The starting design is a 125-residue nanobody directed against a CarboxypepD_reg-like domain-containing protein from Flavobacterium. Every structure and outcome described here is a computed prediction, with no affinity measurement behind it.

Target sequence: MKKILIVLFLSLSLFSFSQKLKFKKGIVTVDGVEFVKYNEEGFFTSYSTLNDVEFITVLSTSYEERNQAYYSTPNPSKFGIKPTITKSVYTVKFPKLDKELTTNMFRKDLITAVYKNKILNEDGSINEENVDTFISKYNNENLKLKIN

Starting nanobody: QVQLVESGGGSVQAGGSLRLSCAASGSPLRLYSVGWFRQAPGKEREGVAALITNYGITYYADSVKGRFTVSLDNAKNTVYLQMNSLKPEDTALYYCAAWDNGGDDEIEEEDVDYWGQGTQVTVSA

Modelled complex:
């Protein structure tokens, strides 16, 4: 089978060691090992420990930007090109801590960051110090301004 | 649980245009990367166009670049493929697909979460 290569502009590492996350049947695995549970309902996603303790909620919102292709393409409506592009923004909350961040990380990107930053201790409890560090590292104030 | 239903396929002469539609139910497509694949008789299925909705980035196969455009209508929860300047070599069964909106730089066919049933496009000389 031929692979479809989708090269994201932000992936610049020539040699990167990354976790392989799989989202299947309400469970996220990391390299084949169960990590957290998830539930998706519309624009709302919750993540729980394997013991069903909710620790993250994600609300998807969006904003629109000017679509340069519309203004550079002759007769763009015949081409199906719209004058704006919709982009996603996520409000990630830690409900038990009453803390939040705004980010463009979702699903695989978000949970990879959660795993790498050890948001959950080995016993499954939330590590509040690591949550504070995570928020400081990943919160994007520019994105927050776009949805307010 | 997302269901994808394609429409808009058919027969057209070379140089013509078609617009494929893929309506989704069960979840908003804005939460996914979405795109189009095609399979010509006797060939492997190949990617045609993709929209990484999280970042607003589009990707096109070299063979269709400048002729095809992928877009998403969030209000209708529908992804489109506008196909212009069609050639006989564009003849294929076209599939709508949705997959994780994450930052992977490579996707394998097995990582596609949802497939449509396909719609036939036939371009005659």

Residues are numbered sequentially along each chain, not by an antibody scheme. In CDR1, Pro28, Arg30 and Leu31 gather around the target's Phe43. CDR2 meets target Tyr90 and Asn104, and several framework residues lie against target Phe79. In CDR3, Asp100 and Asp104 form salt bridges with the target's Arg107 and Lys108, respectively. All substitutions are in the nanobody, and each mutant is built on and compared with the best design so far, called the template.

The mutant T53N/D100E/G102L underperforms the starting design in silico by a wide margin. Thr53 in CDR2 and Gly102 in CDR3 only graze the target, whereas Asp100 pairs with its Arg107. Glutamate keeps the charge but holds it one methylene farther out, and leucine restricts a backbone that glycine leaves flexible. Either could disturb CDR3, but the mutant yields no reliable model in which to check.

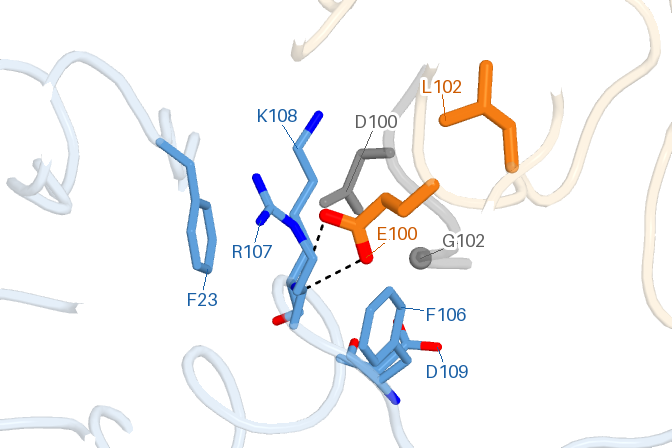
D100E and G102L near target Phe106, Arg107, Lys108 and Asp109, with old side chains in gray, new ones in orange and target residues in blue. In every panel, a dashed line is a polar contact in that particular model; the text follows the consensus of the predictions, so the two can differ.

L31W/E106G is predicted to destabilize the complex severely. In the template, Leu31 lies against the target's Phe43 and Phe106, and Glu106 of CDR3 touches target Leu5. The mutant cannot be placed with confidence. Tryptophan may be too bulky for the space beside the two rings, although the glycine could also contribute.

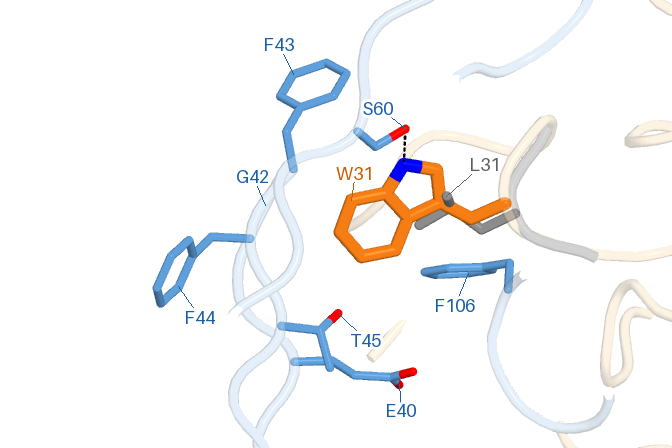
L31W near target Phe43, Ser60 and Phe106.

R30L/I107T also falls far short in silico. Arg30 rests on target Phe43, Thr61 and Ser62 and hydrogen-bonds to Ser60 and the Thr61 backbone, while Ile107 of CDR3 only brushes target Ile6. Leucine cannot make those hydrogen bonds, but without a dependable pose the cause remains open.

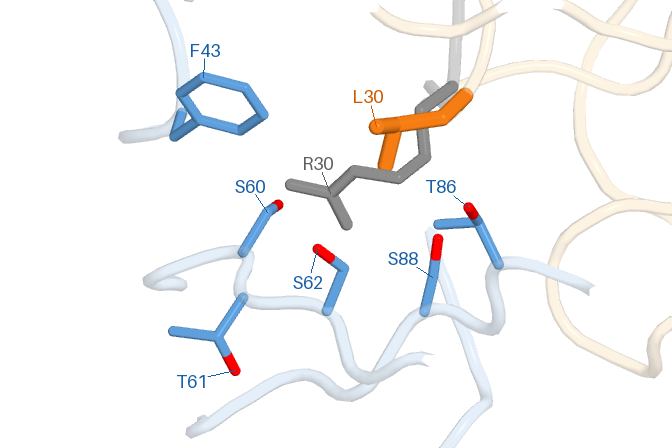
R30L near target Phe43, Ser60, Thr61 and Ser62.

R30M/N54R/N101P strongly outperforms the template in silico. Met30 gives up the arginine's hydrogen bonds and lies against target Phe43, Ser62 and Thr86, so those bonds are evidently dispensable. An unbranched, flexible methionine may fit here more easily than leucine. In CDR2, Arg54 trades the asparagine's contacts with target Tyr90 and Asn104 for a salt bridge with Asp109. Pro101 in CDR3 settles against target Phe106, which the asparagine hardly reached. The nanobody shifts, and its Gly26, Leu31 and Tyr32 gain contacts with target Gly42, Ser60 and Glu40, respectively. The three substitutions share the credit and together define the new template.

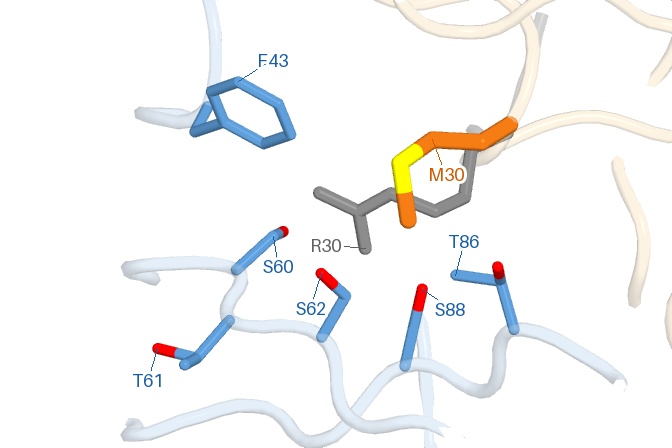
R30M near target Phe43, Ser60, Ser62 and Thr86.

For P28Y/E109D/D111G, the prediction is a greatly destabilized complex. Tyr28 covers target Gly42 and Phe43 as the proline does. In CDR3, however, the shorter Asp109 loses the glutamate's contacts with target Lys3 and Leu5, and Gly111 gives up a salt bridge to target Lys22. The pose moves, breaking the backbone hydrogen bond from nanobody Gly26 to target Gly42. No single loss can be assigned the blame.

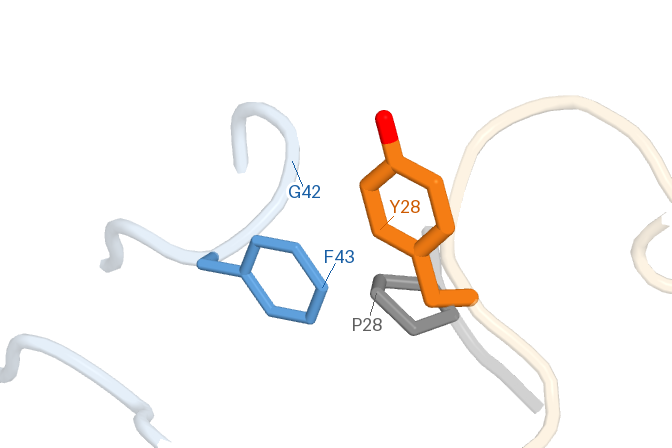
P28Y beside target Gly42 and Phe43.

G26Y/D100L performs far below the template in silico. Gly26 of CDR1 meets target Gly42 backbone to backbone, where a large ring may be hard to accommodate. Asp100 pairs with target Arg107 and hydrogen-bonds to the Lys108 backbone, and a leucine side chain can do neither. No credible pose emerges, so both explanations are inferences.

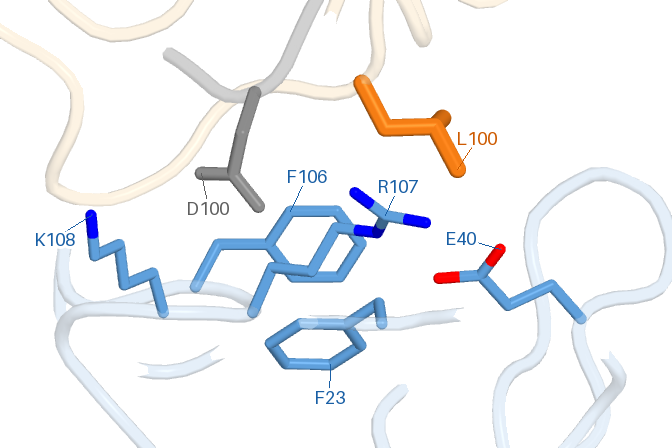
D100L near target Phe106, Arg107 and Lys108.

L31M/E110K is expected to destabilize the complex substantially. Met31 keeps the leucine's contacts with target Phe43, Ser60 and Phe106. The clearer change is in CDR3, where Lys110 reverses the charge of a glutamate that paired with target Lys22 and also loses a backbone hydrogen bond to Lys24. Nanobody Phe37 and Ile52 release the target's N-terminal segment as well. The charge reversal is a plausible cause, though it is not tested alone.

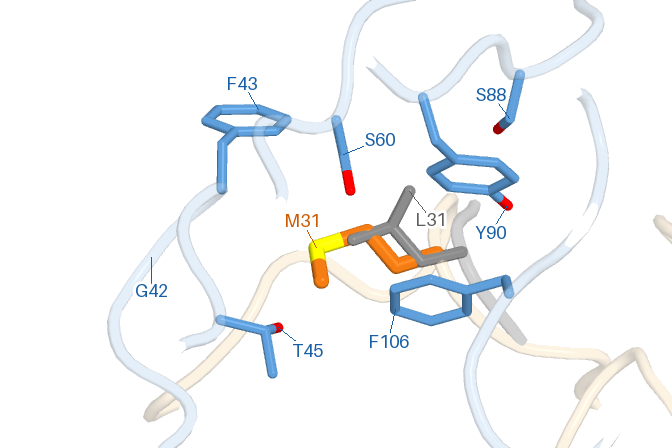
L31M near target Phe43, Ser60 and Phe106.

With S27D/I107L, the design underperforms heavily in silico. Ser27 of CDR1 sits at the edge of target Glu40 and Glu41, which might repel an aspartate. Ile107 lies on target Ile6 and forms backbone hydrogen bonds with Leu5 and Ile6, an arrangement that may favor a β-branched residue over leucine. The mutant's pose is too uncertain to confirm either idea.

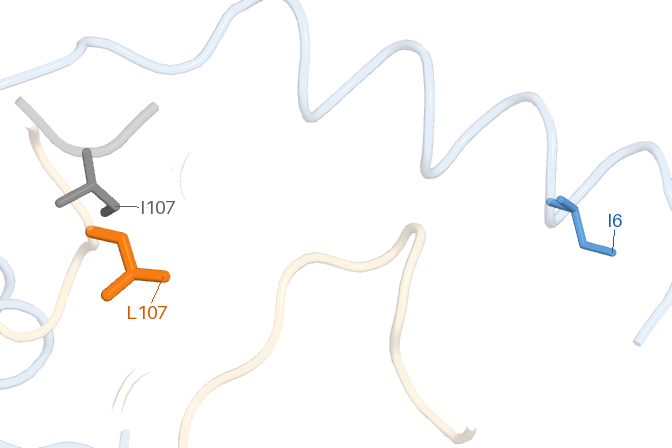
I107L beside target Ile6.

S27R/T58P is predicted to stabilize the complex. Where serine scarcely touched the target, Arg27 forms a salt bridge with its Glu40 and hydrogen-bonds to Thr45 and the backbones of Gly42 and Phe44, despite the like charge of target Arg107 nearby. In CDR2, Pro58 rests on target Gly80, whereas the threonine had no lasting contact. As the pose adjusts, nanobody Gly56 bonds to target Asn67, and Ile57 meets target Ala69 and Ile81. These gains apparently outweigh a few lost CDR1 contacts, and both substitutions pass into the template.

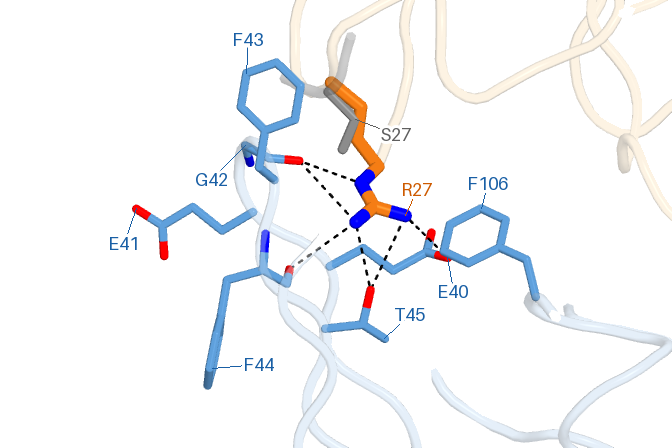
S27R near target Glu40, Gly42, Phe44 and Thr45.

G56E/P101G leaves predicted stability essentially unchanged, and the template stays. Glu56 retains the backbone hydrogen bond to target Asn67 and adds a contact with Ile85, while Gly101 loses the proline's contact with target Phe106. Either the effects cancel or neither matters much.

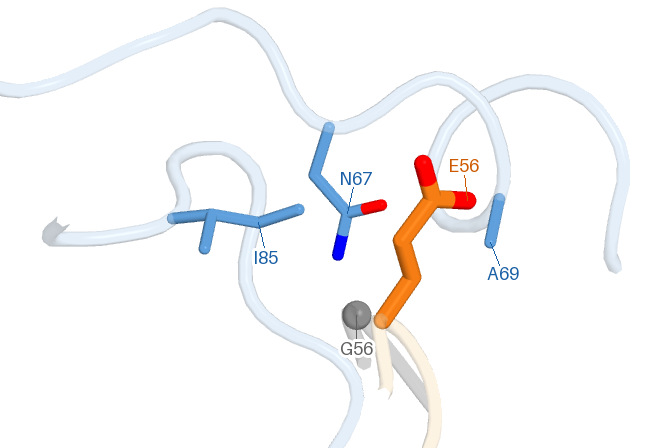
G56E near target Asn67, Ala69 and Ile85.

Y32R/P58L underperforms markedly in silico. Tyr32 of CDR1 lies against the target's Arg107. An arginine in its place gains a salt bridge with target Glu40 but brings another positive charge close to Arg107. Leu58 loses the proline's contact with target Gly80, and the shifted pose lacks three backbone hydrogen bonds, including that of nanobody Gly56 to target Asn67. New salt bridges, from position 32 and from nanobody Arg54 to target Asp109, do not appear to compensate.

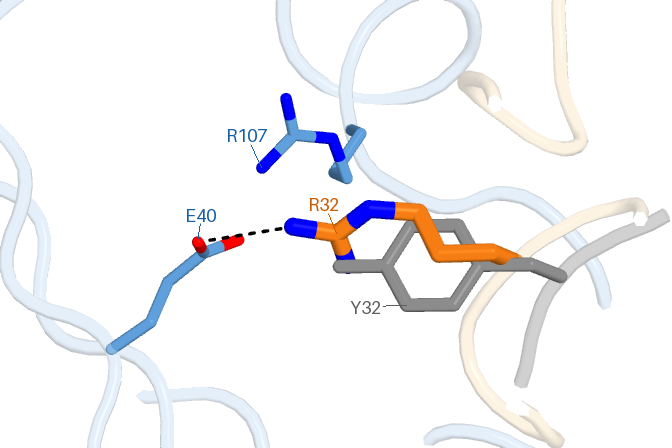
Y32R near target Glu40 and Arg107.

R27H/L31Q/Y32T is computed to destabilize the complex sharply. His27 keeps none of the arginine's polar bonds, and Thr32 no longer reaches target Arg107. Gln31 stays on target Phe43 and hydrogen-bonds to Ser60, but leaves Phe106. The pose shifts, and the combined thinning of CDR1 contacts probably accounts for the result.

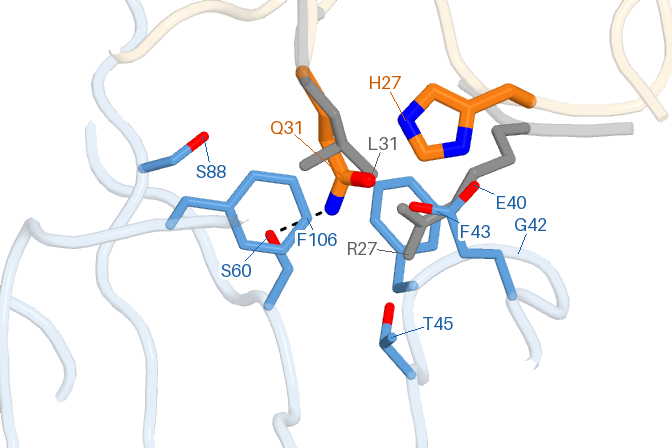
R27H and L31Q near target Glu40, Phe43, Ser60 and Phe106.

R27S/E109V roughly matches the template in silico and is not carried forward. Restoring Ser27 removes the salt bridge to target Glu40 and the surrounding hydrogen bonds, and Val109 loses a contact with target Ile4. However, nanobody Tyr32 regains a hydrogen bond to Glu40, and Leu31 returns to target Ser60. Arg27 therefore seems replaceable for all its contacts, perhaps because a neighbor can take over its partner.

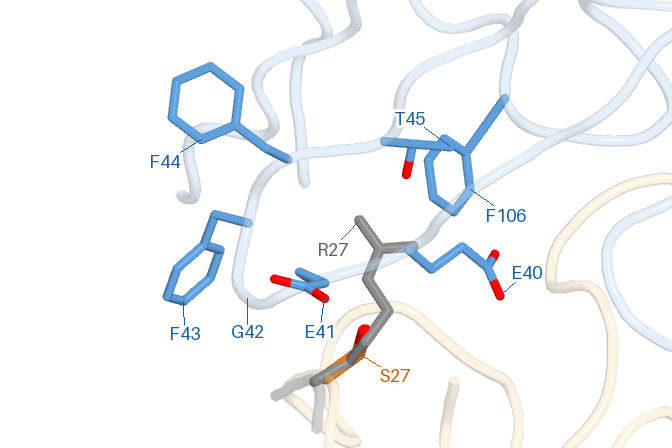
R27S near target Glu40, Glu41, Gly42 and Thr45.

I57Y/Y59I neither stabilizes nor destabilizes the modelled complex appreciably, so the template is retained. Tyr57 keeps target Ile81 but loses Ala69, and Ile59 touches target Ile6 as the tyrosine does. These CDR2 positions appear to accept either aromatic or aliphatic side chains.

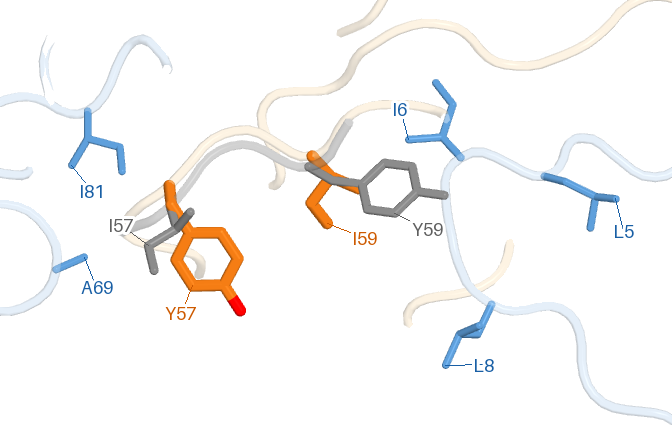
I57Y and Y59I near target Ile6, Ala69 and Ile81.

P28I/G56S performs on a par with the template in silico and does not replace it. Ile28 covers target Gly42 and Phe43, and Ser56 preserves the bond to target Asn67 while touching Ile85. A shift in pose costs CDR1 its hydrogen bonds to the target's Gly42 and Phe44 backbones but adds contacts with Ser60 and Arg107. The tolerance at position 56 makes sense for a residue that bonds through its main chain.

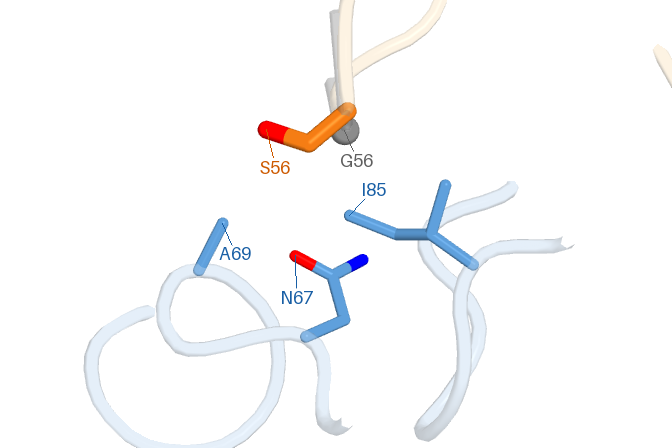
G56S near target Asn67, Ala69 and Ile85.

A large predicted destabilization follows D100I/G103M/I107H. Isoleucine removes the carboxylate that binds target Arg107 and Lys108. Methionine adds bulk at Gly103, whose backbone bonds to target Asp109, and histidine replaces an Ile107 that now only grazes target Leu5. No trustworthy pose is found. Losing Asp100 is a reasonable suspect, since its replacement by glutamate or leucine accompanies the same outcome.

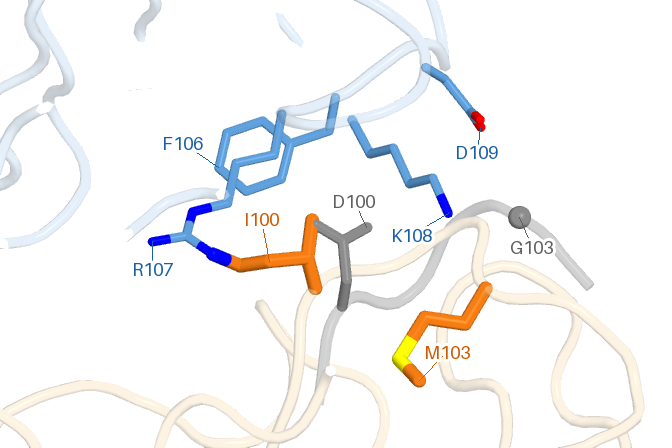
D100I and G103M near target Phe106, Arg107, Lys108 and Asp109.

I107V/D111F outperforms the template in silico, and both substitutions are kept. Neither Val107 nor Phe111 holds a lasting contact with the target, and the salt bridge from Asp111 to target Lys22 disappears. Instead the pose shifts: nanobody Tyr32 and Asp100 gain contact with target Phe106, and nanobody Asp113 switches its salt bridge from target Arg107 to Lys108. Local contacts do not explain the gain, which may come indirectly from the shape of CDR3.

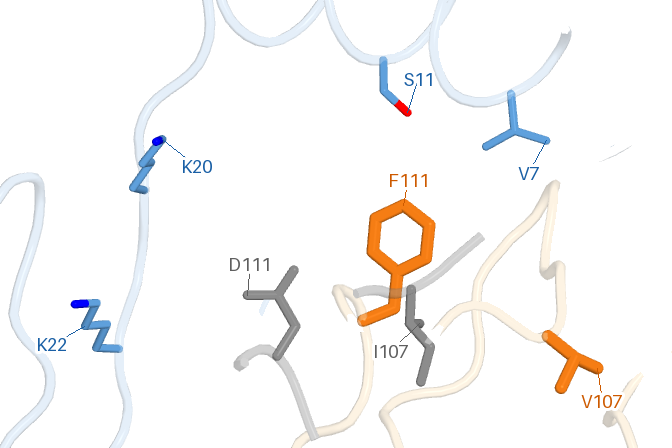
D111F and I107V with target Val7, Ser11, Lys20 and Lys22.

The best design overall is thus S27R/R30M/N54R/T58P/N101P/I107V/D111F. It far outperforms the starting nanobody in silico, and its interface is predicted with confidence.

Final nanobody: QVQLVESGGGSVQAGGSLRLSCAASGRPLMLYSVGWFRQAPGKEREGVAALITRYGIPYYADSVKGRFTVSLDNAKNTVYLQMNSLKPEDTALYYCAAWDPGGDDEVEEEFVDYWGQGTQVTVSA

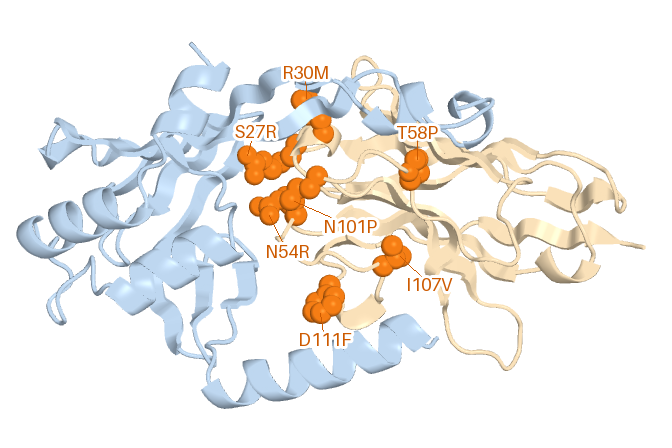
The final complex, with the target in pale blue, the nanobody in pale orange and side chains that differ from the start as orange spheres.

The predictions favor a binder that covers the target's Phe43 and Phe106 with nonpolar side chains. Nanobody Pro28, Met30 and Leu31 surround the first ring, while Tyr32, Asp100 and Pro101 meet the second. Isoleucine is tolerated at position 28, but every mutant that replaces Leu31 or Tyr32 fares much worse, always alongside other substitutions. The target's basic Arg107 and Lys108 call for acidic partners, supplied by nanobody Asp100 and Asp113, with a hydrogen bond from Tyr114. Target Glu40 suits a hydrogen-bond donor, either Arg27 or Tyr32 of the nanobody.

On the CDR2 side, the models favor a hydrophobic residue at position 57 and proline at 58 against target Ala69, Gly80 and Ile81, with the position 56 backbone bonded to target Asn67. Framework Tyr60, Thr69 and Leu72 add hydrogen bonds to target Phe79, Lys78 and Lys82, respectively. Contacts with the target's N-terminal segment, and the Arg54 salt bridge, are absent from the final interface and seem less worth pursuing. As far as combined substitutions can show, the changes to avoid are replacing Asp100, putting bulk at positions 26 or 31, and placing an acid at 27 or a positive charge at 32 or 110.